The surface this binder covered was built almost entirely from helices, with a band of leucines, alanines and aromatic side chains bordered by polar and charged residues. It belongs to the target, an Hpt domain-containing protein from Pseudarthrobacter. The binder, a 79-residue minibinder, laid two helices and the loop between them across that surface. All the structures here were computed, and every effect on binding is a model's prediction, not a measurement.

Target sequence: MKEHMAIHAGGQVFDTAALTNLAEQLQSVTAARNYAEAFVDLLPERYEHILDALGNDDIPASLNAVLSLKANAHMVGSLAMEQTCQTLYRYVRAGDTSAAAQYAPLLSADIHAATEAIAEFLNAVPRWHDK

Starting binder: MKSSSSYKLKILLIIIKRFITDVIKEYLDEEEIKDVVEWFKELLKAMLKEYLDDEDEDLYAIIFEIIDKEVERVVELQQ

In silico complex, binder last:
Amino acid sequence: MKEHMAIHAGGQVFDTAALTNLAEQLQSVTAARNYAEAFVDLLPERYEHILDALGNDDIPASLNAVLSLKANAHMVGSLAMEQTCQTLYRYVRAGDTSAAAQYAPLLSADIHAATEAIAEFLNAVPRWHDK
Amino acid sequence: MKSSSSYKLKILLIIIKRFITDVIKEYLDEEEIKDVVEWFKELLKAMLKEYLDDEDEDLYAIIFEIIDKEVERVVELQQ
Repeated sequence: MKEHMAIHAGGQVFDTAALTNLAEQLQSVTAARNYAEAFVDLLPERYEHILDALGNDDIPASLNAVLSLKANAHMVGSLAMEQTCQTLYRYVRAGDTSAAAQYAPLLSADIHAATEAIAEFLNAVPRWHDK
Repeated sequence: MKSSSSYKLKILLIIIKRFITDVIKEYLDEEEIKDVVEWFKELLKAMLKEYLDDEDEDLYAIIFEIIDKEVERVVELQQ
């Protein structure tokens, strides 16, 4: 009997180095904050787009939607979300949209975790609180 | 802080450079790259609205053209 613990990818949901490095490169904490907030604001729409494409069994649209979320999660440091997207991408690339559709609800948890982790990071560090 | 097209462009070029160098190189298929780029542009547009004024329509066009040209260059180098 295989028991699959419902373990969130809690050890590495969010890599703070991604936004810290971005802020250093931009020499602007405000710009990096705005980038992260824009990412979070778009998450519900990107999630619905993925579900819609999978529900229509539209492989090209599903690949596009999943890959796009994966790329943006990578940029912001949402590691758990990036991993979920990689698994979804592999299923869709293999033509198994049924497996992808069964797996896709994990993104809802990833979105919640990323939204909370990013908000906590942006609010917990005084430098990110400015103005 | 005073908004200017030069300052905004500098910020966007750095983000674009990071996207090109850290993300695009993981993808081999030209069609996949195009789709990733379109959603990235959407994110940049959202960022601009939250950070900068809506009056920067010309800046959007310039930035998106720069992205398209850099992606084209990267795709050609993969050939």

In the starting model, the binder's first helix set I11, I14 and I15 around target L26, and R18, F19 and V23 around target M75. Its second helix ran from target N64 and L67, past R46 and L42, to N34. Each design below was made from the best one so far, called the baseline, and compared with it.

## Design 1: A46K

The A46K variant's predicted grip on the target was much tighter than before. Binder A46, on the second helix, had touched only target L42. Lysine kept that contact and reached target A38 and D41 as well, while binder L44 picked up target Y35.

Lysine is a long hydrocarbon chain with a positive tip, which plausibly suited a spot where nonpolar residues sit beside an acid. The model showed packing against target D41 but no salt bridge, so any help from the charge is an inference. A46K became the baseline.

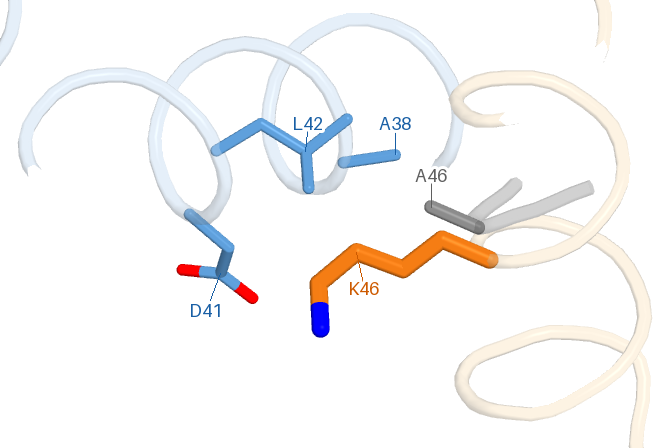
A46K beside target A38, D41 and L42, with the old side chain in gray, the new one in orange and target residues in blue. Dashes in these pictures mark polar contacts in a single prediction; some don't hold up in repeat predictions, and the text doesn't count them.

## Design 2: R18F+D35P+E42D

The modelled interface for R18F+D35P+E42D was far worse than the baseline's, and the binder could no longer be placed reliably. Binder R18 had hydrogen-bonded to target Q25 and the backbone of target A18 while lying against L22 and M75. Binder D35 had hydrogen bonds to target N64 and S68, and binder E42 formed a salt bridge with target R46.

Phenylalanine cannot make arginine's hydrogen bonds, proline disrupts helices, and aspartate has less reach than glutamate. Any of these could have contributed.

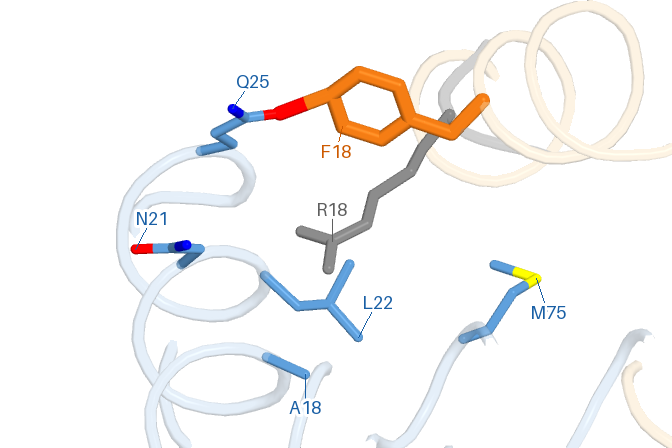
R18F with target A18, N21, L22, Q25 and M75.

## Design 3: E32H+F40L+L43A

Judged against the baseline, the E32H+F40L+L43A variant's predicted hold was far looser. No dependable binding arrangement emerged.

In the baseline, binder L43 sat among target Y35, A38, F39 and L42, with binder F40 also against Y35. Shrinking both probably left this hydrophobic patch underfilled. Histidine also removed the negative charge that binder E32 had paired with target R93, so the loss could not be assigned to one site.

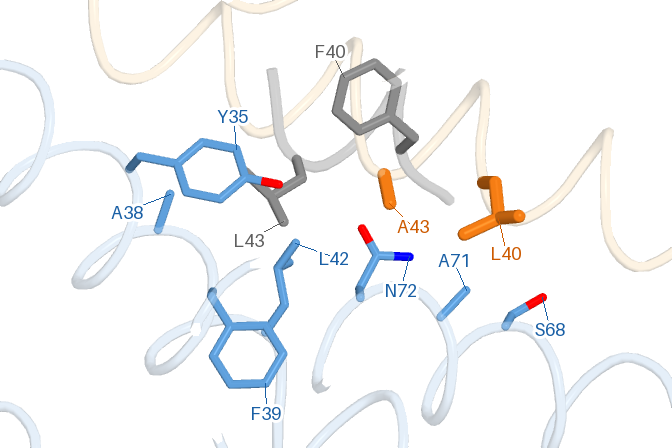
L43A and F40L, laid onto the earlier design's pose, near target Y35, A38, F39 and L42.

## Design 4: E32K+V36I+Y51Q

With E32K+V36I+Y51Q, predicted binding deteriorated versus the baseline. Binder K32 still leaned on target L67, but lacked the glutamate's hydrogen bond to Y89 and salt bridge to R93. Binder I36 touched target S68, losing the valine's contact with L67 and its backbone hydrogen bond to S68. Binder Y51 had spanned target N34, E37 and A38 and hydrogen-bonded to D41, whereas glutamine reached only N34.

A reversed charge near an arginine and a missing aromatic ring were both plausible costs, though neither was tested alone.

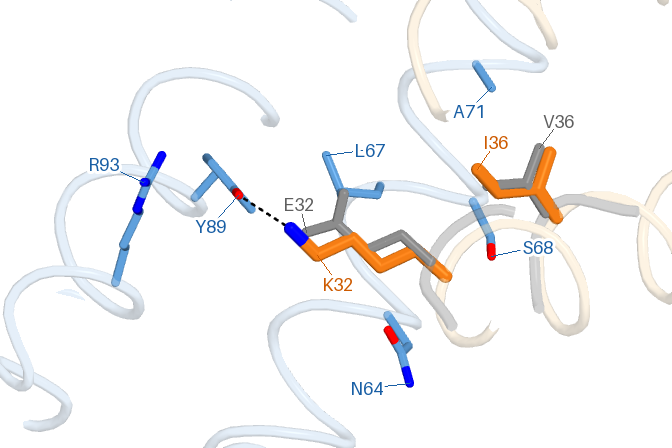
E32K and V36I near target L67, S68, Y89 and R93.

## Design 5: I14F

I14F left the computed grip far looser than before, with the binder's position uncertain. Binder I14, on the first helix, had rested against target Q25 and L26. Phenylalanine is also hydrophobic, but its ring is larger and flat, and the result suggested that this site was sensitive to shape. The baseline kept its isoleucine.

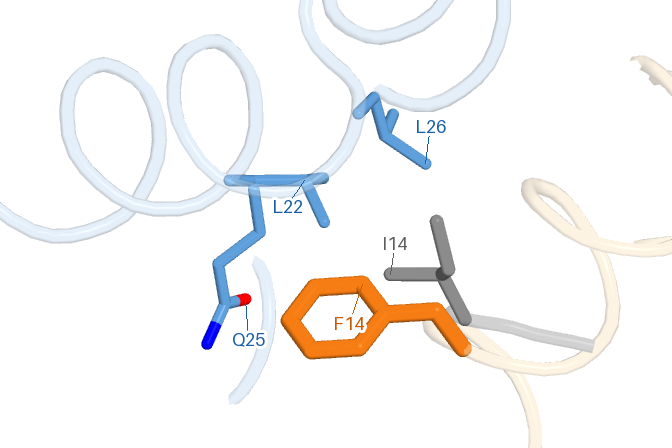
I14F, laid onto the earlier design's pose, beside target L22, Q25 and L26.

## Design 6: F19L

The predicted interface for F19L came out far worse than the baseline's, and the model settled on no convincing complex. Binder F19 had a single partner, target M75. Aromatic rings often pack well against methionine's sulfur, and leucine may have offered too little surface to replace the ring. A residue with few partners could still matter greatly.

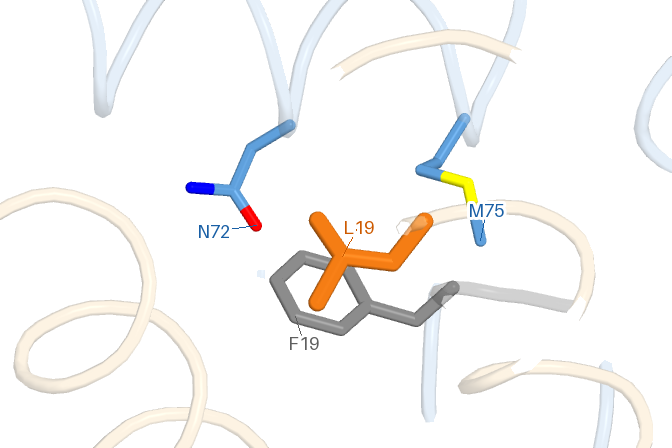
F19L beside target N72 and M75.

## Design 7: I14M+W39F+L43M

Set against the baseline, the I14M+W39F+L43M variant's modelled hold was much looser. Its placement was too uncertain to show new contacts.

Binder I14 had touched target Q25 and L26, and binder L43 had filled the patch around target Y35. Binder W39 had lain among target F39, L42, R46, S68, L69 and N72. All three replacements stayed hydrophobic, yet two branched side chains became flexible ones and the ring shrank. This design could not separate those effects.

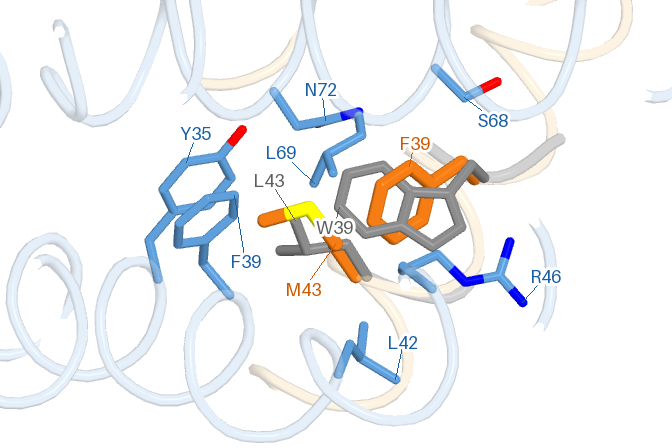
W39F and L43M among target Y35, F39, L42, R46, S68, L69 and N72.

## Design 8: V36L+E42T+K46E

Under V36L+E42T+K46E, expected binding fell sharply from the baseline, and no trustworthy docked structure remained. Binder V36 had fitted against target L67 and S68, where leucine would present a different shape. Threonine could not reproduce binder E42's salt bridge to target R46, and K46E put an acid beside target D41. Charge repulsion was a reasonable suspect, but it came with two other changes.

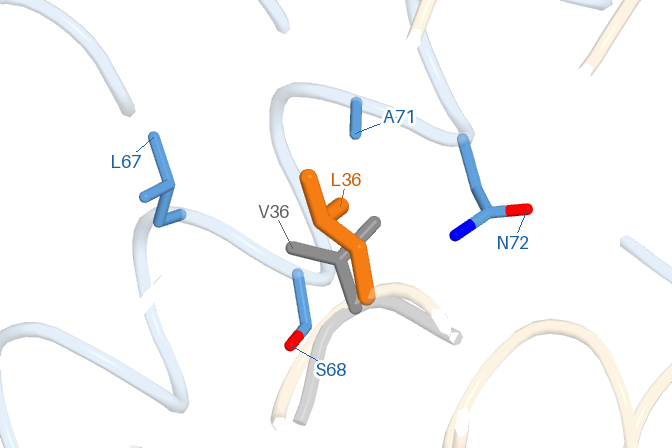
V36L, laid onto the earlier design's pose, near target L67, S68, A71 and N72.

## Design 9: D35E

The D35E variant's predicted grip was about as tight as before. At binder position 35, glutamate kept the packing on target N64 and the backbone hydrogen bond to S68, but dropped the hydrogen bond to N64. Binder E42 also slipped away from target L42. Apparently the site could accept a longer acid, and that hydrogen bond to N64 was dispensable. D35E was not carried forward.

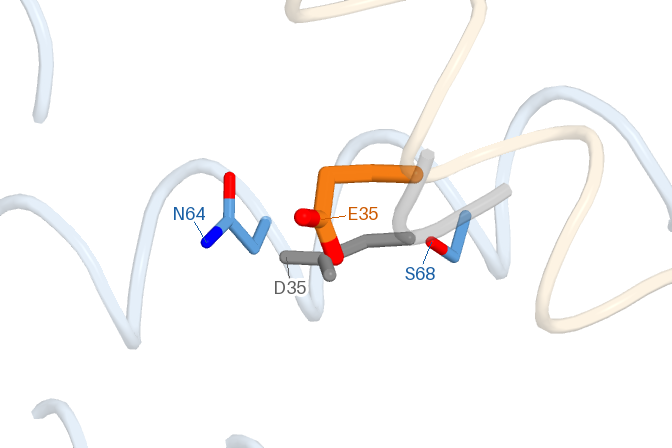
D35E beside target N64 and S68.

## Design 10: R18A+E31D+L43Q

For R18A+E31D+L43Q, the computed interface was far poorer than the baseline's, and the model could not say where the binder belonged. Alanine removed the long side chain with which binder R18 had reached target A18, L22, Q25 and M75. L43Q brought a polar amide into the hydrophobic patch around target F39 and L42. Binder E31 had only grazed target N64, making the other two mutations likelier causes.

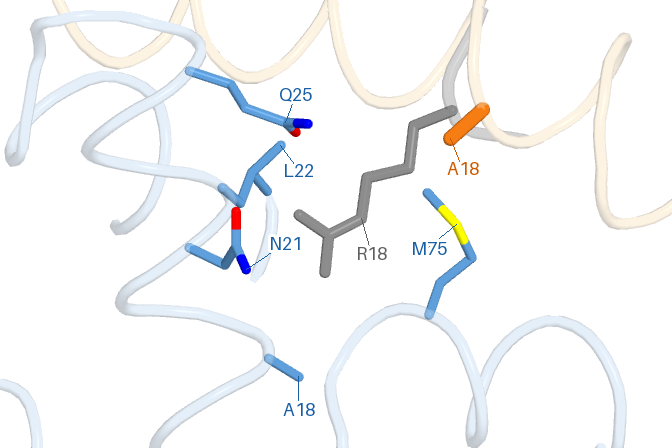
R18A, laid onto the earlier design's pose, near target A18, N21, L22, Q25 and M75.

## Design 11: K46N

Compared with the baseline, K46N gave a far looser predicted hold, without a well-defined binding position. Binder K46 had stretched across target A38, D41 and L42. Asparagine is short, uncharged and less comfortable in a helix. Since even alanine had supported a bound model here, lost reach was probably only part of the story, and a polar group close to target L42 may have added a cost.

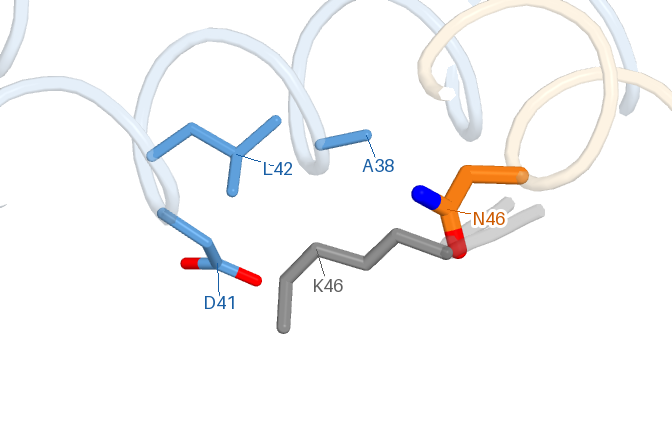
K46N beside target A38, D41 and L42.

## Design 12: S6R

With S6R, modelled binding held steady versus the baseline. Binder position 6, on the first helix, made no lasting contact with the target as either serine or arginine. Elsewhere, binder E42 lost its packing on target L42 without evident cost. The added charge found no partner, and the baseline stayed as it was.

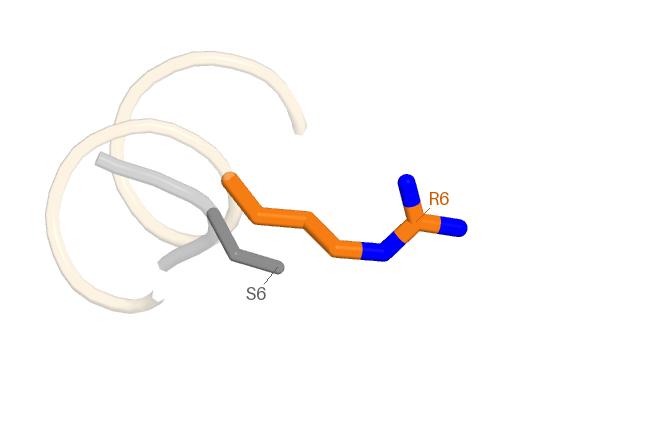
S6R, with no target residue close enough to be drawn.

## Design 13: D35Y+E42D+L44F

The D35Y+E42D+L44F variant was predicted to grip far more loosely than the baseline. The model offered no credible arrangement for the pair.

Tyrosine added bulk where binder D35 had met target N64 and S68, and phenylalanine did so where binder L44 had met target Y35. E42D shortened the acid that reached target R46. Both designs containing E42D had fared badly, but each carried other substantial changes.

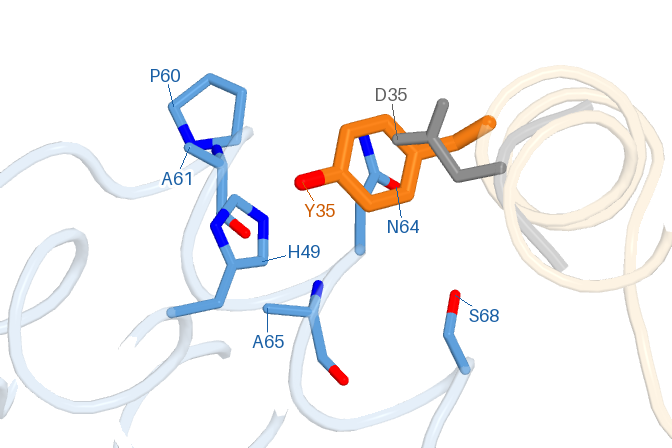
D35Y, laid onto the earlier design's pose, near target H49, P60, A61, N64, A65 and S68.

## Design 14: F19Y

F19Y produced a far worse predicted interface than the baseline's and left the binder's location in doubt. The mutation added only a hydroxyl to the binder ring that lay against target M75. That group may have been crowded, or buried without a hydrogen-bonding partner. Together with F19L, this suggested a site suited to both the size and the nonpolar character of phenylalanine.

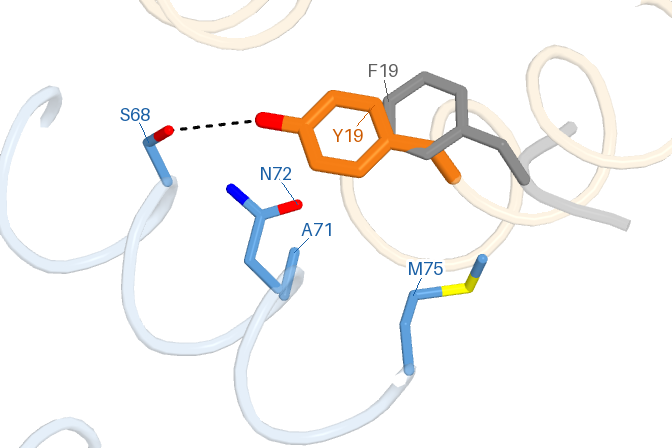
F19Y near target S68, A71, N72 and M75.

## Design 15: I11F

Judged against the baseline, the I11F variant's computed hold was far looser. Yet binder F11 packed against target L26 and A31, just as the isoleucine had, so the contacts did not explain the drop. As at binder position 14, a ring may have fitted poorly near target L26.

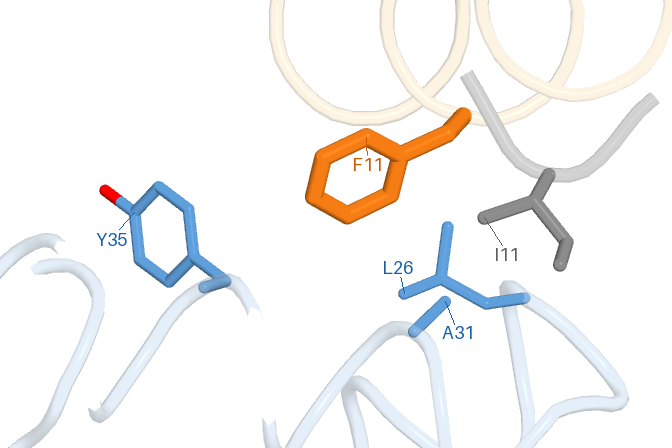
I11F beside target L26, A31 and Y35.

## Design 16: W39F

With W39F alone, predicted binding improved greatly over the baseline. The binder's phenylalanine kept the tryptophan's partners: target F39, L42, R46, S68, L69 and N72. The differences lay elsewhere. Binder Y27 gained target H74 and E82, and binder L28 gained target A71. Binder V23 lost target A71, binder E32 lost target L67, and binder D35 lost its hydrogen bond to target N64.

The smaller ring may have let the binder seat itself better. The result also implied that design 7 had suffered from one or both methionines, or from the combination. W39F joined A46K in the baseline.

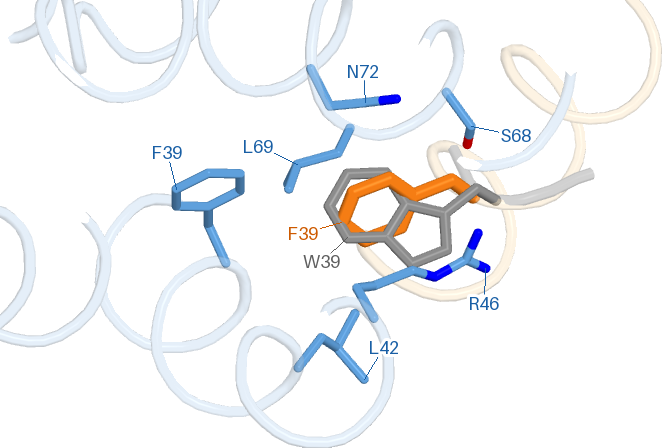
W39F among target F39, L42, R46, S68, L69 and N72.

## Design 17: V36I+L43I+E50K

The V36I+L43I+E50K variant's predicted grip was tighter than before. Binder K50 formed a salt bridge with target D41, where the glutamate had made no stable contact. Binder I43 kept target Y35, A38, F39 and L42 and added N72. Binder I36 retained target L67, A71 and a backbone hydrogen bond to N72, but gave up S68.

Nearby, binder V23 regained target A71 and binder E32 recovered its packing on target L67 and hydrogen bond to Y89, while binder Y27 left target K70 and H74. The new charge pair was an appealing explanation, but no mutation was isolated. All three entered the baseline.

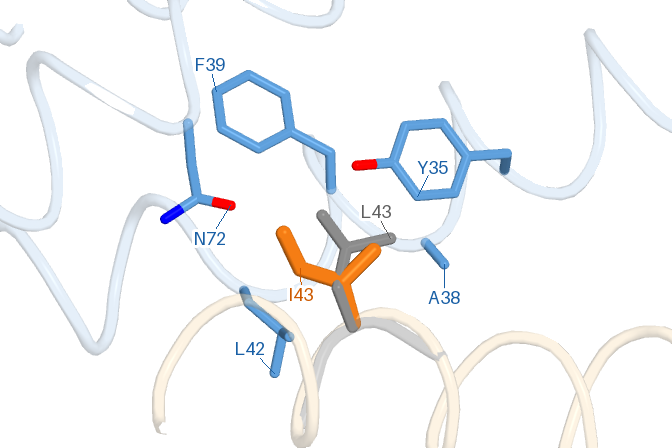
L43I among target Y35, A38, F39, L42 and N72.

## Design 18: S6R

On the updated baseline, S6R gave a predicted interface of about equal quality. Once again, neither serine nor arginine at binder position 6 engaged the target consistently, and the mutation was not kept.

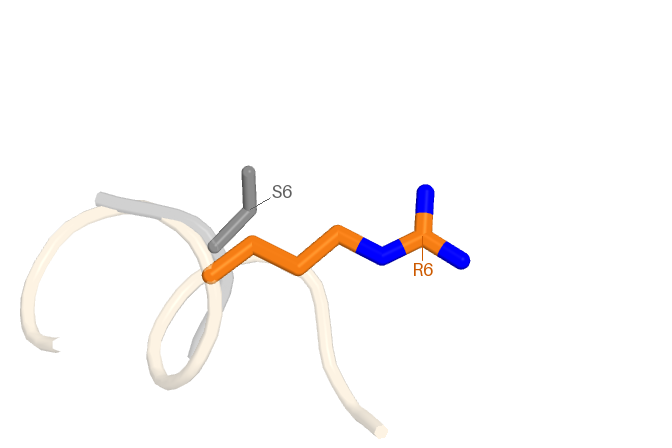
S6R, with no target residue near enough to appear.

## What the predictions favor

The best overall was design 17, carrying V36I+W39F+L43I+A46K+E50K. Its interface was modelled with confidence, and its predicted binding was far better than the starting binder's.

Final binder: MKSSSSYKLKILLIIIKRFITDVIKEYLDEEEIKDIVEFFKEILKKMLKKYLDDEDEDLYAIIFEIIDKEVERVVELQQ

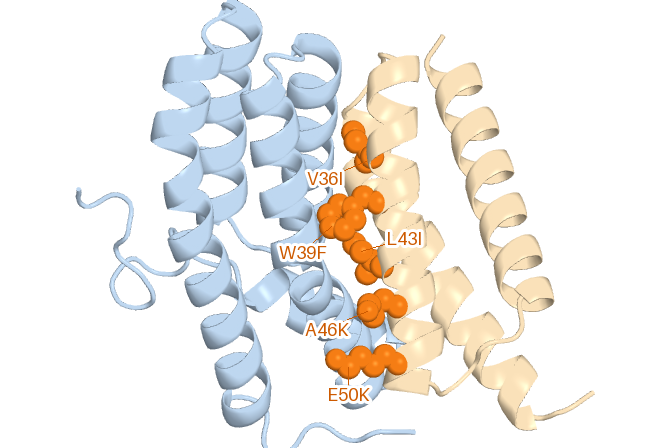
The final complex, with the target in pale blue, the binder in pale orange and side chains that differ from the start as orange spheres.

On the binder's first helix, the predictions favored isoleucine over phenylalanine at positions 11 and 14, beside target L26. Against target M75, they favored phenylalanine at binder position 19 over both leucine and tyrosine. Binder R18 supplied packing and hydrogen bonds, though its replacements were never tested alone.

On the second helix, they favored phenylalanine over tryptophan at binder position 39, and a branched hydrophobic side chain at 43, both facing target F39 and L42. Binder I36 covered target L67 and A71, while binder F40, L44 and M47 gathered around target Y35.

At the edges, the best model placed binder K46, K50 and Y51 near target D41, with the lysine at 46 the best supported individually. It kept acids at binder positions 32, 35 and 42, facing target Y89, N64 and R46 respectively. The clearest changes to avoid were rings at binder positions 11 and 14, leucine or tyrosine at 19, and asparagine at 46. With less certainty, since they came in combinations, the predictions also argued against a small or polar residue at 43, a shorter side chain at 42 and an acid at 46.